The target is a MobA-like NTP transferase domain-containing protein from Archaea.

Target sequence: MYTALILAGGLSSRMGQDKAFMHGGVPRLAKELRQSGCTKIVVLCGSEERAELFDEECWPDPEDADCLAEVIRWAINKLEGVIQFVPCDAFLVSSKFFTEMSIGVPLDGEGRRQPLLARIEKKGDIIHSNRIETMFQNIPSVKLPQILHEIKNFNDLNDFNQL

Starting nanobody, numbered sequentially along the chain: QVQLVESGGGLVQAGGSLRLSCAASGFTFSTGWMHWYRQAPGKEREWVAAIHLKLGITHYADSVKGRFTISRDNAKNTVYLQMNSLKPEDTAVYYCNVFPKRSESSIGEYWGQGTQVTVSS

The two are predicted to dock like this:
Amino acid sequence: MYTALILAGGLSSRMGQDKAFMHGGVPRLAKELRQSGCTKIVVLCGSEERAELFDEECWPDPEDADCLAEVIRWAINKLEGVIQFVPCDAFLVSSKFFTEMSIGVPLDGEGRRQPLLARIEKKGDIIHSNRIETMFQNIPSVKLPQILHEIKNFNDLNDFNQL
Amino acid sequence: QVQLVESGGGLVQAGGSLRLSCAASGFTFSTGWMHWYRQAPGKEREWVAAIHLKLGITHYADSVKGRFTISRDNAKNTVYLQMNSLKPEDTAVYYCNVFPKRSESSIGEYWGQGTQVTVSS
């Protein structure tokens, strides 16, 4: 049982296309999450105007947030229990990933940590930093060797630094 | 009950065009997203295009961008996929898929039965 935070804020597209709605988009991710026992889904949608695009509970960014790290810390303080992060451009992630995932930061096929797919339980383990890698630095890595292909194809974390 | 019926598939030579239709019934066409997917023999189903039924916002897979156009006619409860400059690799069964607005009693996803598109070289 866990709450999912789908990261869909800011302009995540070039040439007028929005990654939150490509490859099935957030609707697909919401379906995969529900099939894996997710009990609550919240979309961090960026703006109030953007919330209209989603058929899930949406939280626009707080007015004073300057980066994704601030939005994440604000959102987790409003939640209790286990939290699963999901970037909206996780086009290959499925219910199998969410079922097999445990508390931690998953490793991709190149051994790199993917903090925007992390699952966390203790808010105090999050370091107060505006750098995503640093925020999750104290949370252990998780290896998922049977499903590494689902963890690939995420955008550079710096794309979300421009709220 | 929600029903989706695809039509307009067929055999066409490379470089040709086809227009697919997805006729919908059993839900309000005023909100939500409709998608086209395709599945070639022996391959995984792949996403092709999306349209927001209320706002008309569209998105495309890179492999079809510039060649395919998704559109809607809400008066006819129908979504279209105009496919131009067709290639043999576009050969697949094409499915429409809808996520109507969820309600306390509704389920979030429905699929059509598919329509075959065959592009000869």

The structures and binding effects described here are all computed, not measured.

Q: F99L would impair predicted recognition of the target. True?

A: True, recognition is predicted to suffer. The edit swaps an aromatic ring in CDR3 for a smaller, branched side chain. Neither version can be placed reliably on the target, so contacts offer no explanation.

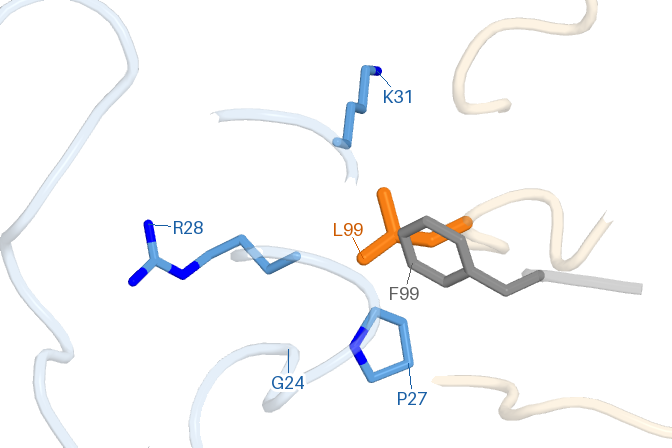
F99L near target Gly24, Pro27, Arg28 and Lys31, with the old side chain gray, the new one orange and target residues blue. Each close-up shows one of several predicted models, with close polar atoms joined by dashes; a bond that most other predictions lack is treated as absent in the text.

Q: How does W33G affect predicted binding strength?

A: Predicted strength decreases. CDR1 loses a large indole ring and gains flexibility, but the pose is uncertain both before and after.

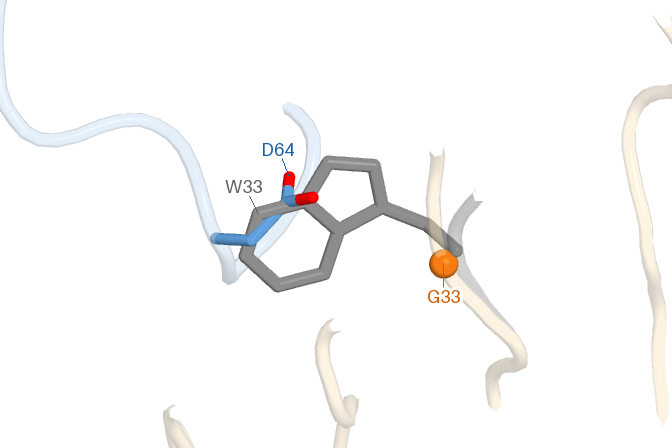
W33G near target Asp64, with the old binder overlaid on the new pose.

Q: Rate H52N: helps, hurts, or neutral?

A: It hurts predicted binding. A small amide replaces a ring in CDR2, again without a dependable pose to show why that matters.

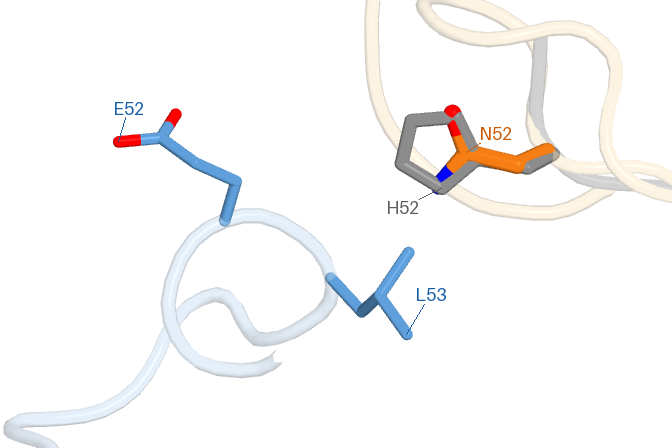
H52N near target Glu52 and Leu53.

Q: Is the W33I+I57Y variant worth pursuing for binding?

A: Not for binding, which is predicted to stay about level. CDR1 loses an aromatic residue and CDR2 gains one. The pose remains unresolved, and their separate effects are unknown.

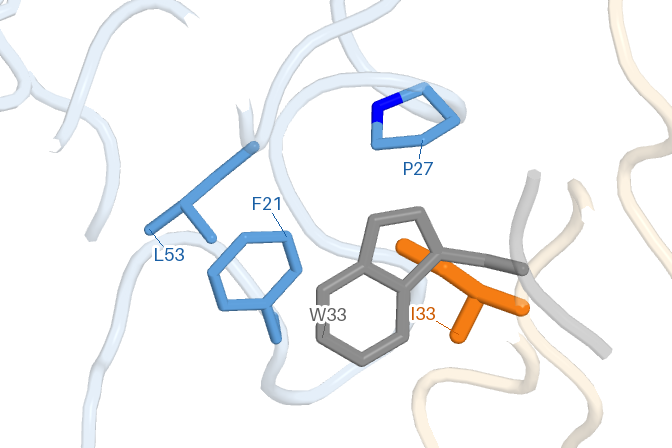
W33I near target Phe21, Pro27 and Leu53.

Q: E109D would weaken predicted recognition. True?

A: Not true; predicted recognition improves. A credible pose emerges, with Asp109 in CDR3 resting against the target's helical Lys31 in a salt bridge. Aspartate keeps the negative charge on a shorter side chain, which probably positions it better. E109D enters the parent sequence.

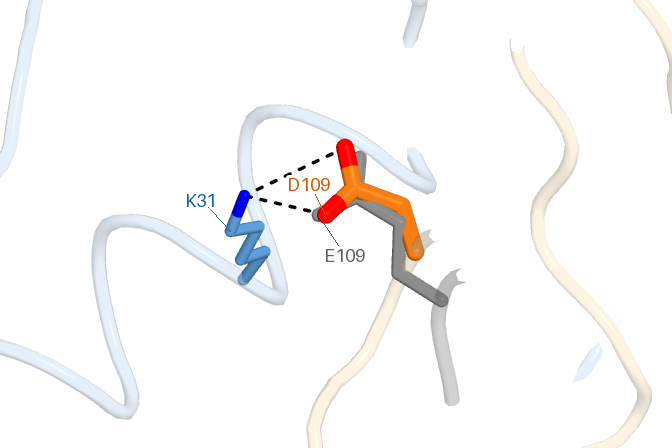
E109D beside target Lys31.

Q: Identify the impact of I57V+R102K on predicted binding strength.

A: Predicted strength rises sharply, and both edits join the parent sequence. In CDR2, Val57 sits against target Leu53, which Ile57 only grazed. In CDR3, Arg102 had hydrogen bonds to target Asp55 and a salt bridge to target Glu56, but lay near the like-charged target Arg34. Lys102 only brushes all three.

Elsewhere, binder Trp33, Leu55 and Phe99 gain contact with target Pro27, Leu53 and Gly24, respectively. Closer packing and less repulsion may outweigh the lost bonds, though neither edit can be credited alone.

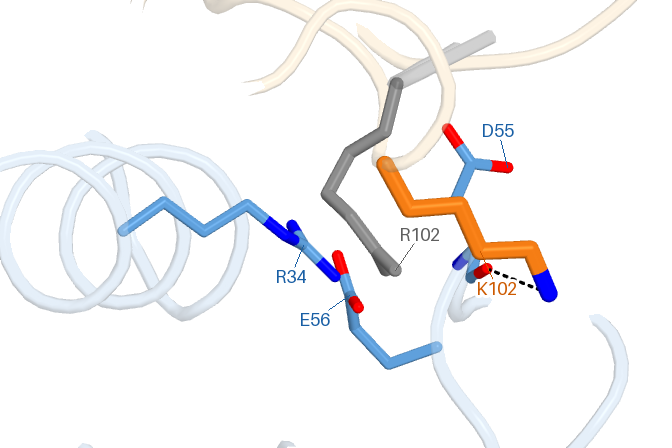
R102K near target Arg34, Asp55 and Glu56, with the old binder overlaid on the new pose.

Q: Does W33L help, hurt, or make no difference?

A: It hurts predicted binding badly. The binder's Trp33 lies against target Phe21 and Pro27 and hydrogen-bonds to the backbone of target Leu53. Leucine keeps the two nonpolar contacts but has no ring NH to donate that bond, a likely cause of the drop. Binder His52 and His59 gain contacts, while binder Leu55 loses target Glu52.

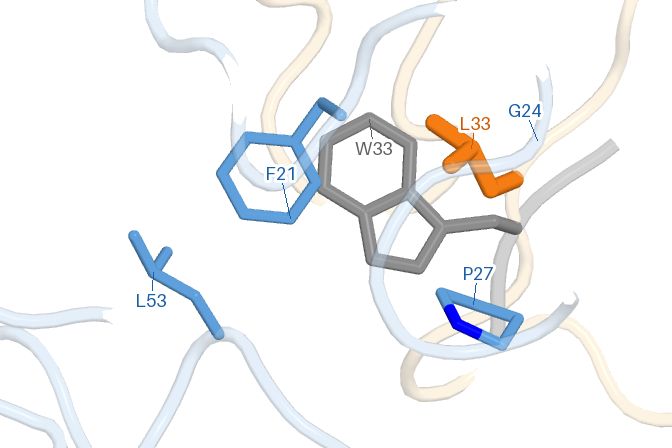
W33L among target Phe21, Gly24, Pro27 and Leu53.

Q: Is P100V worth pursuing for binding?

A: No, it is predicted to bind far worse. Pro100 in CDR3 leans on target Lys31, and with valine the pose becomes unreliable. The two are similar in size, so proline's backbone rigidity may be what counts.

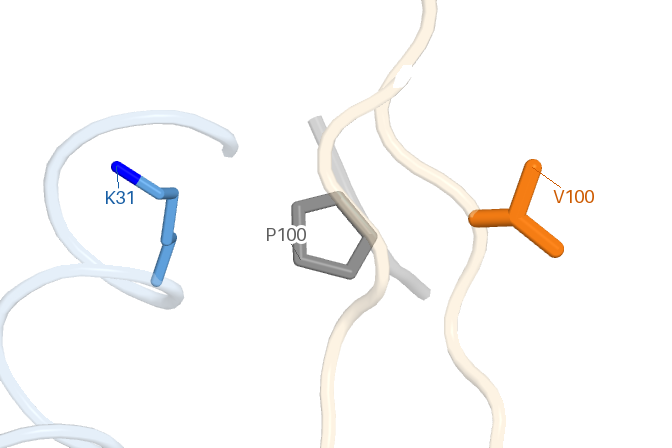
P100V beside target Lys31.

Q: D109E would impair predicted recognition. True?

A: True, and the predicted loss is large. Restoring glutamate leaves no trustworthy pose, where aspartate had a salt bridge to target Lys31. The charge is identical, which again suggests that length matters.

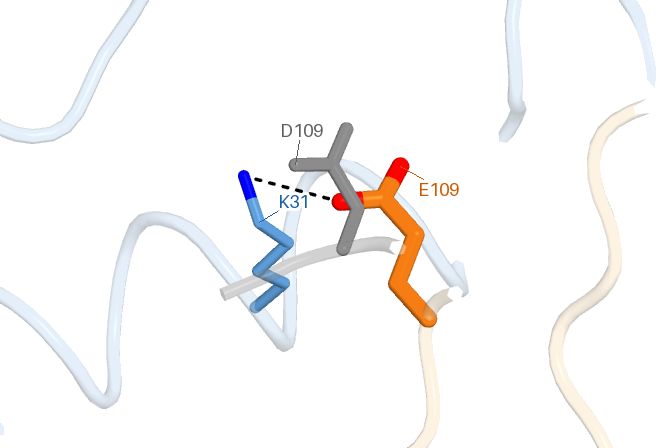
D109E beside target Lys31.

Q: What does L55F do to predicted binding strength?

A: Predicted strength increases. Like leucine, Phe55 in the binder's CDR2 contacts the target's helical Glu52 and Leu53, and its broader ring plausibly covers them better. Binder His59 also picks up target Met22. The parent sequence takes on L55F.

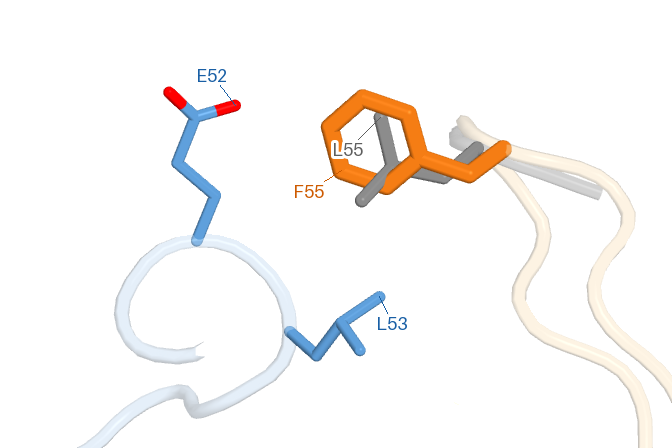
L55F beside target Glu52 and Leu53.

Q: Rate F99M: helps, hurts, or neutral?

A: It hurts, with a steep predicted drop. The binder's Phe99 spans target Gly24, Pro27, Arg28 and Lys31, while methionine reaches only Pro27 and Arg28. Binder Trp33 and Pro100 lose contacts too. Since leucine also fared worse earlier, this patch seems to want a flat ring, not just a hydrophobic group.

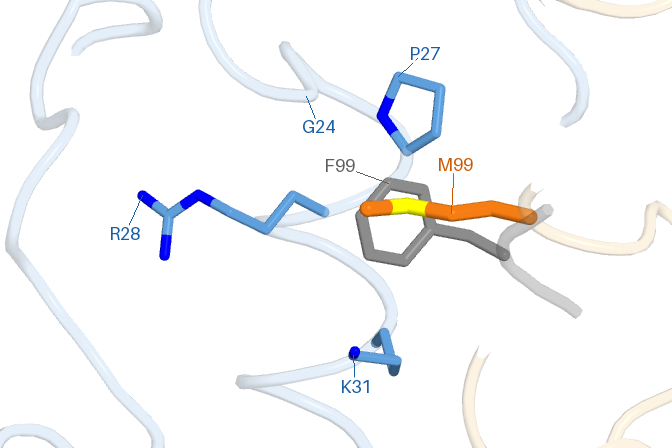
F99M among target Gly24, Pro27, Arg28 and Lys31.

Q: Does P100E merit pursuing for binding?

A: No, predicted binding is much weaker. Glutamate might seem a natural partner for target Lys31, yet it makes no lasting contact where proline touched that residue. Binder Lys101 gains bonds to target Asp55 and Glu56 but nears target Arg34. Binder Phe99 loses target Gly24, and binder Lys102 loses a backbone hydrogen bond it had by now formed with target Asp55. As with valine, the loop may miss proline's constraint.

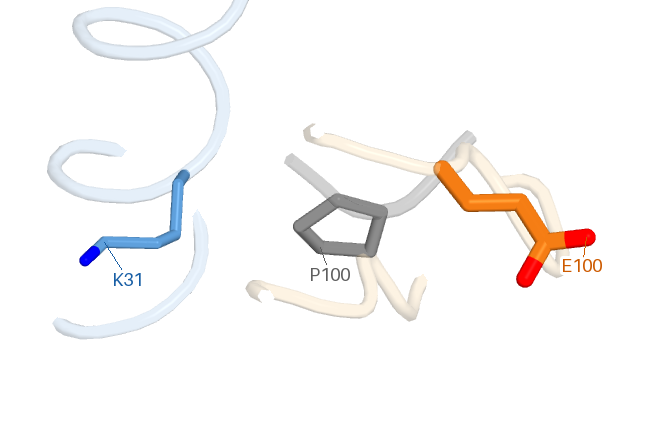
P100E beside target Lys31.

Q: I107L would harm predicted recognition. True?

A: Not true; predicted recognition holds about steady. Ile107 in CDR3 hydrogen-bonds through its backbone to target Gln35, whereas leucine has no persistent contact. That bond appears dispensable, but with no gain, isoleucine stays.

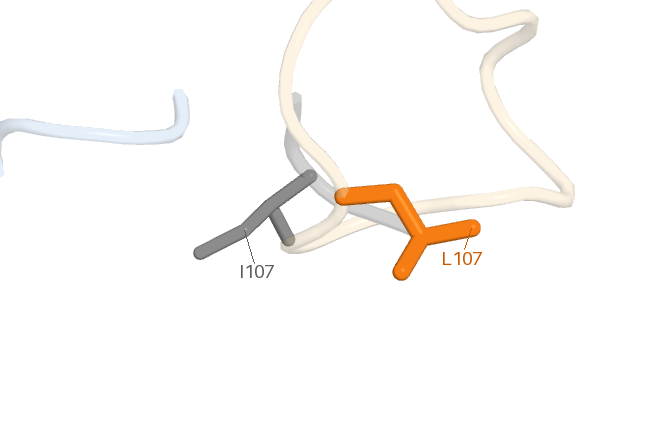
I107L, with the old binder overlaid on the new pose and no target residue close enough to draw.

Q: Identify the impact of F55Y on predicted binding strength.

A: Predicted strength is essentially unaffected. Binder Tyr55 keeps the contacts with target Glu52 and Leu53 and adds a hydrogen bond to that glutamate. The bond may only repay the cost of stripping water from the polar groups. The parent sequence keeps phenylalanine.

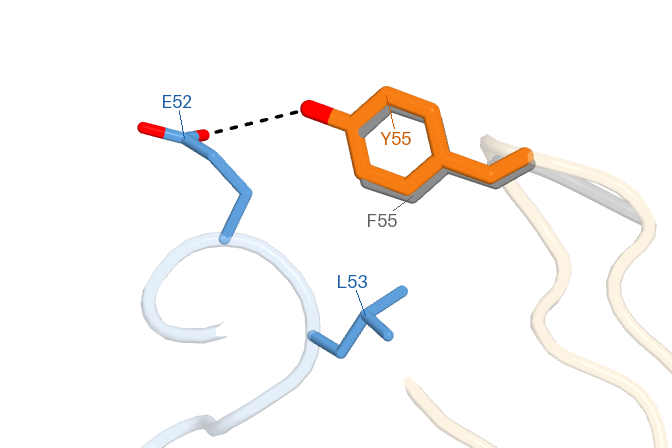
F55Y beside target Glu52 and Leu53.

Q: Is F55L+D109N helpful, harmful, or neutral?

A: It is very harmful to predicted binding. The binder gives up its ring against target Glu52 and Leu53 and its charge facing target Lys31, and the pose becomes uncertain. An earlier parent sequence held its pose with Leu55 and differed from this variant only at position 109. That points to neutral asparagine, which cannot form a salt bridge.

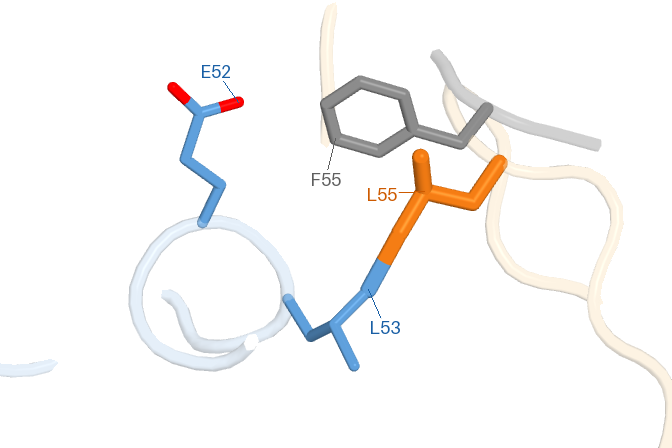
F55L near target Glu52 and Leu53.

Q: Is the S103G variant worth pursuing for binding?

A: Not for binding; the prediction barely moves. Neither residue at this CDR3 position stays in touch with the target. Neighboring Lys102 loses its backbone hydrogen bond to target Asp55, apparently at little cost. Serine stays.

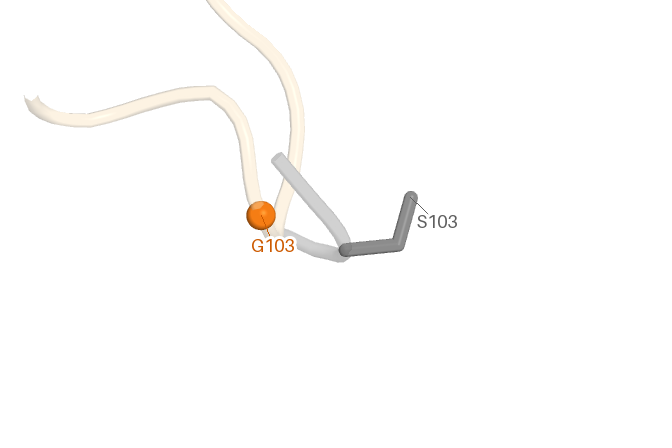
S103G, with no target residue close enough to draw.

The best design carries L55F+I57V+R102K+E109D. It has a confidently modelled interface and is predicted to bind far better than the start.

Final sequence: QVQLVESGGGLVQAGGSLRLSCAASGFTFSTGWMHWYRQAPGKEREWVAAIHLKFGVTHYADSVKGRFTISRDNAKNTVYLQMNSLKPEDTAVYYCNVFPKKSESSIGDYWGQGTQVTVSS

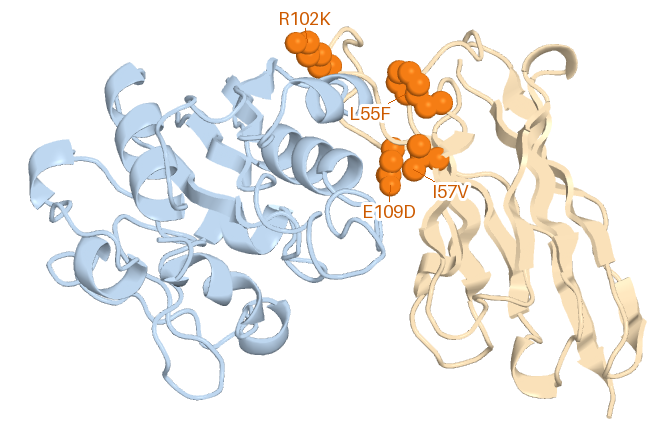
The final complex, with the target pale blue, the binder pale orange and side chains that differ from the start as orange spheres.

So what does this target want? The predictions favor aromatic rings at three binder positions: Trp33 against target Phe21, Pro27 and Leu53, Phe99 across target Gly24, Pro27, Arg28 and Lys31, and phenylalanine or tyrosine at 55 over target Glu52 and Leu53. At target Lys31, they favor the short, negative Asp109 together with the rigid Pro100. Val57 and Lys102 are favored as a pair. Binder His35, Trp47 and His59 extend the interface along the target's loop residues between Gln17 and Gly24, though their roles go untested.

The predictions argue against replacing the rings at binder positions 33 and 99 with aliphatic side chains, swapping out Pro100, or lengthening or neutralizing Asp109. Binder positions 103 and 107 tolerate the modest changes tried, and an extra hydrogen bond does not by itself promise better predicted binding.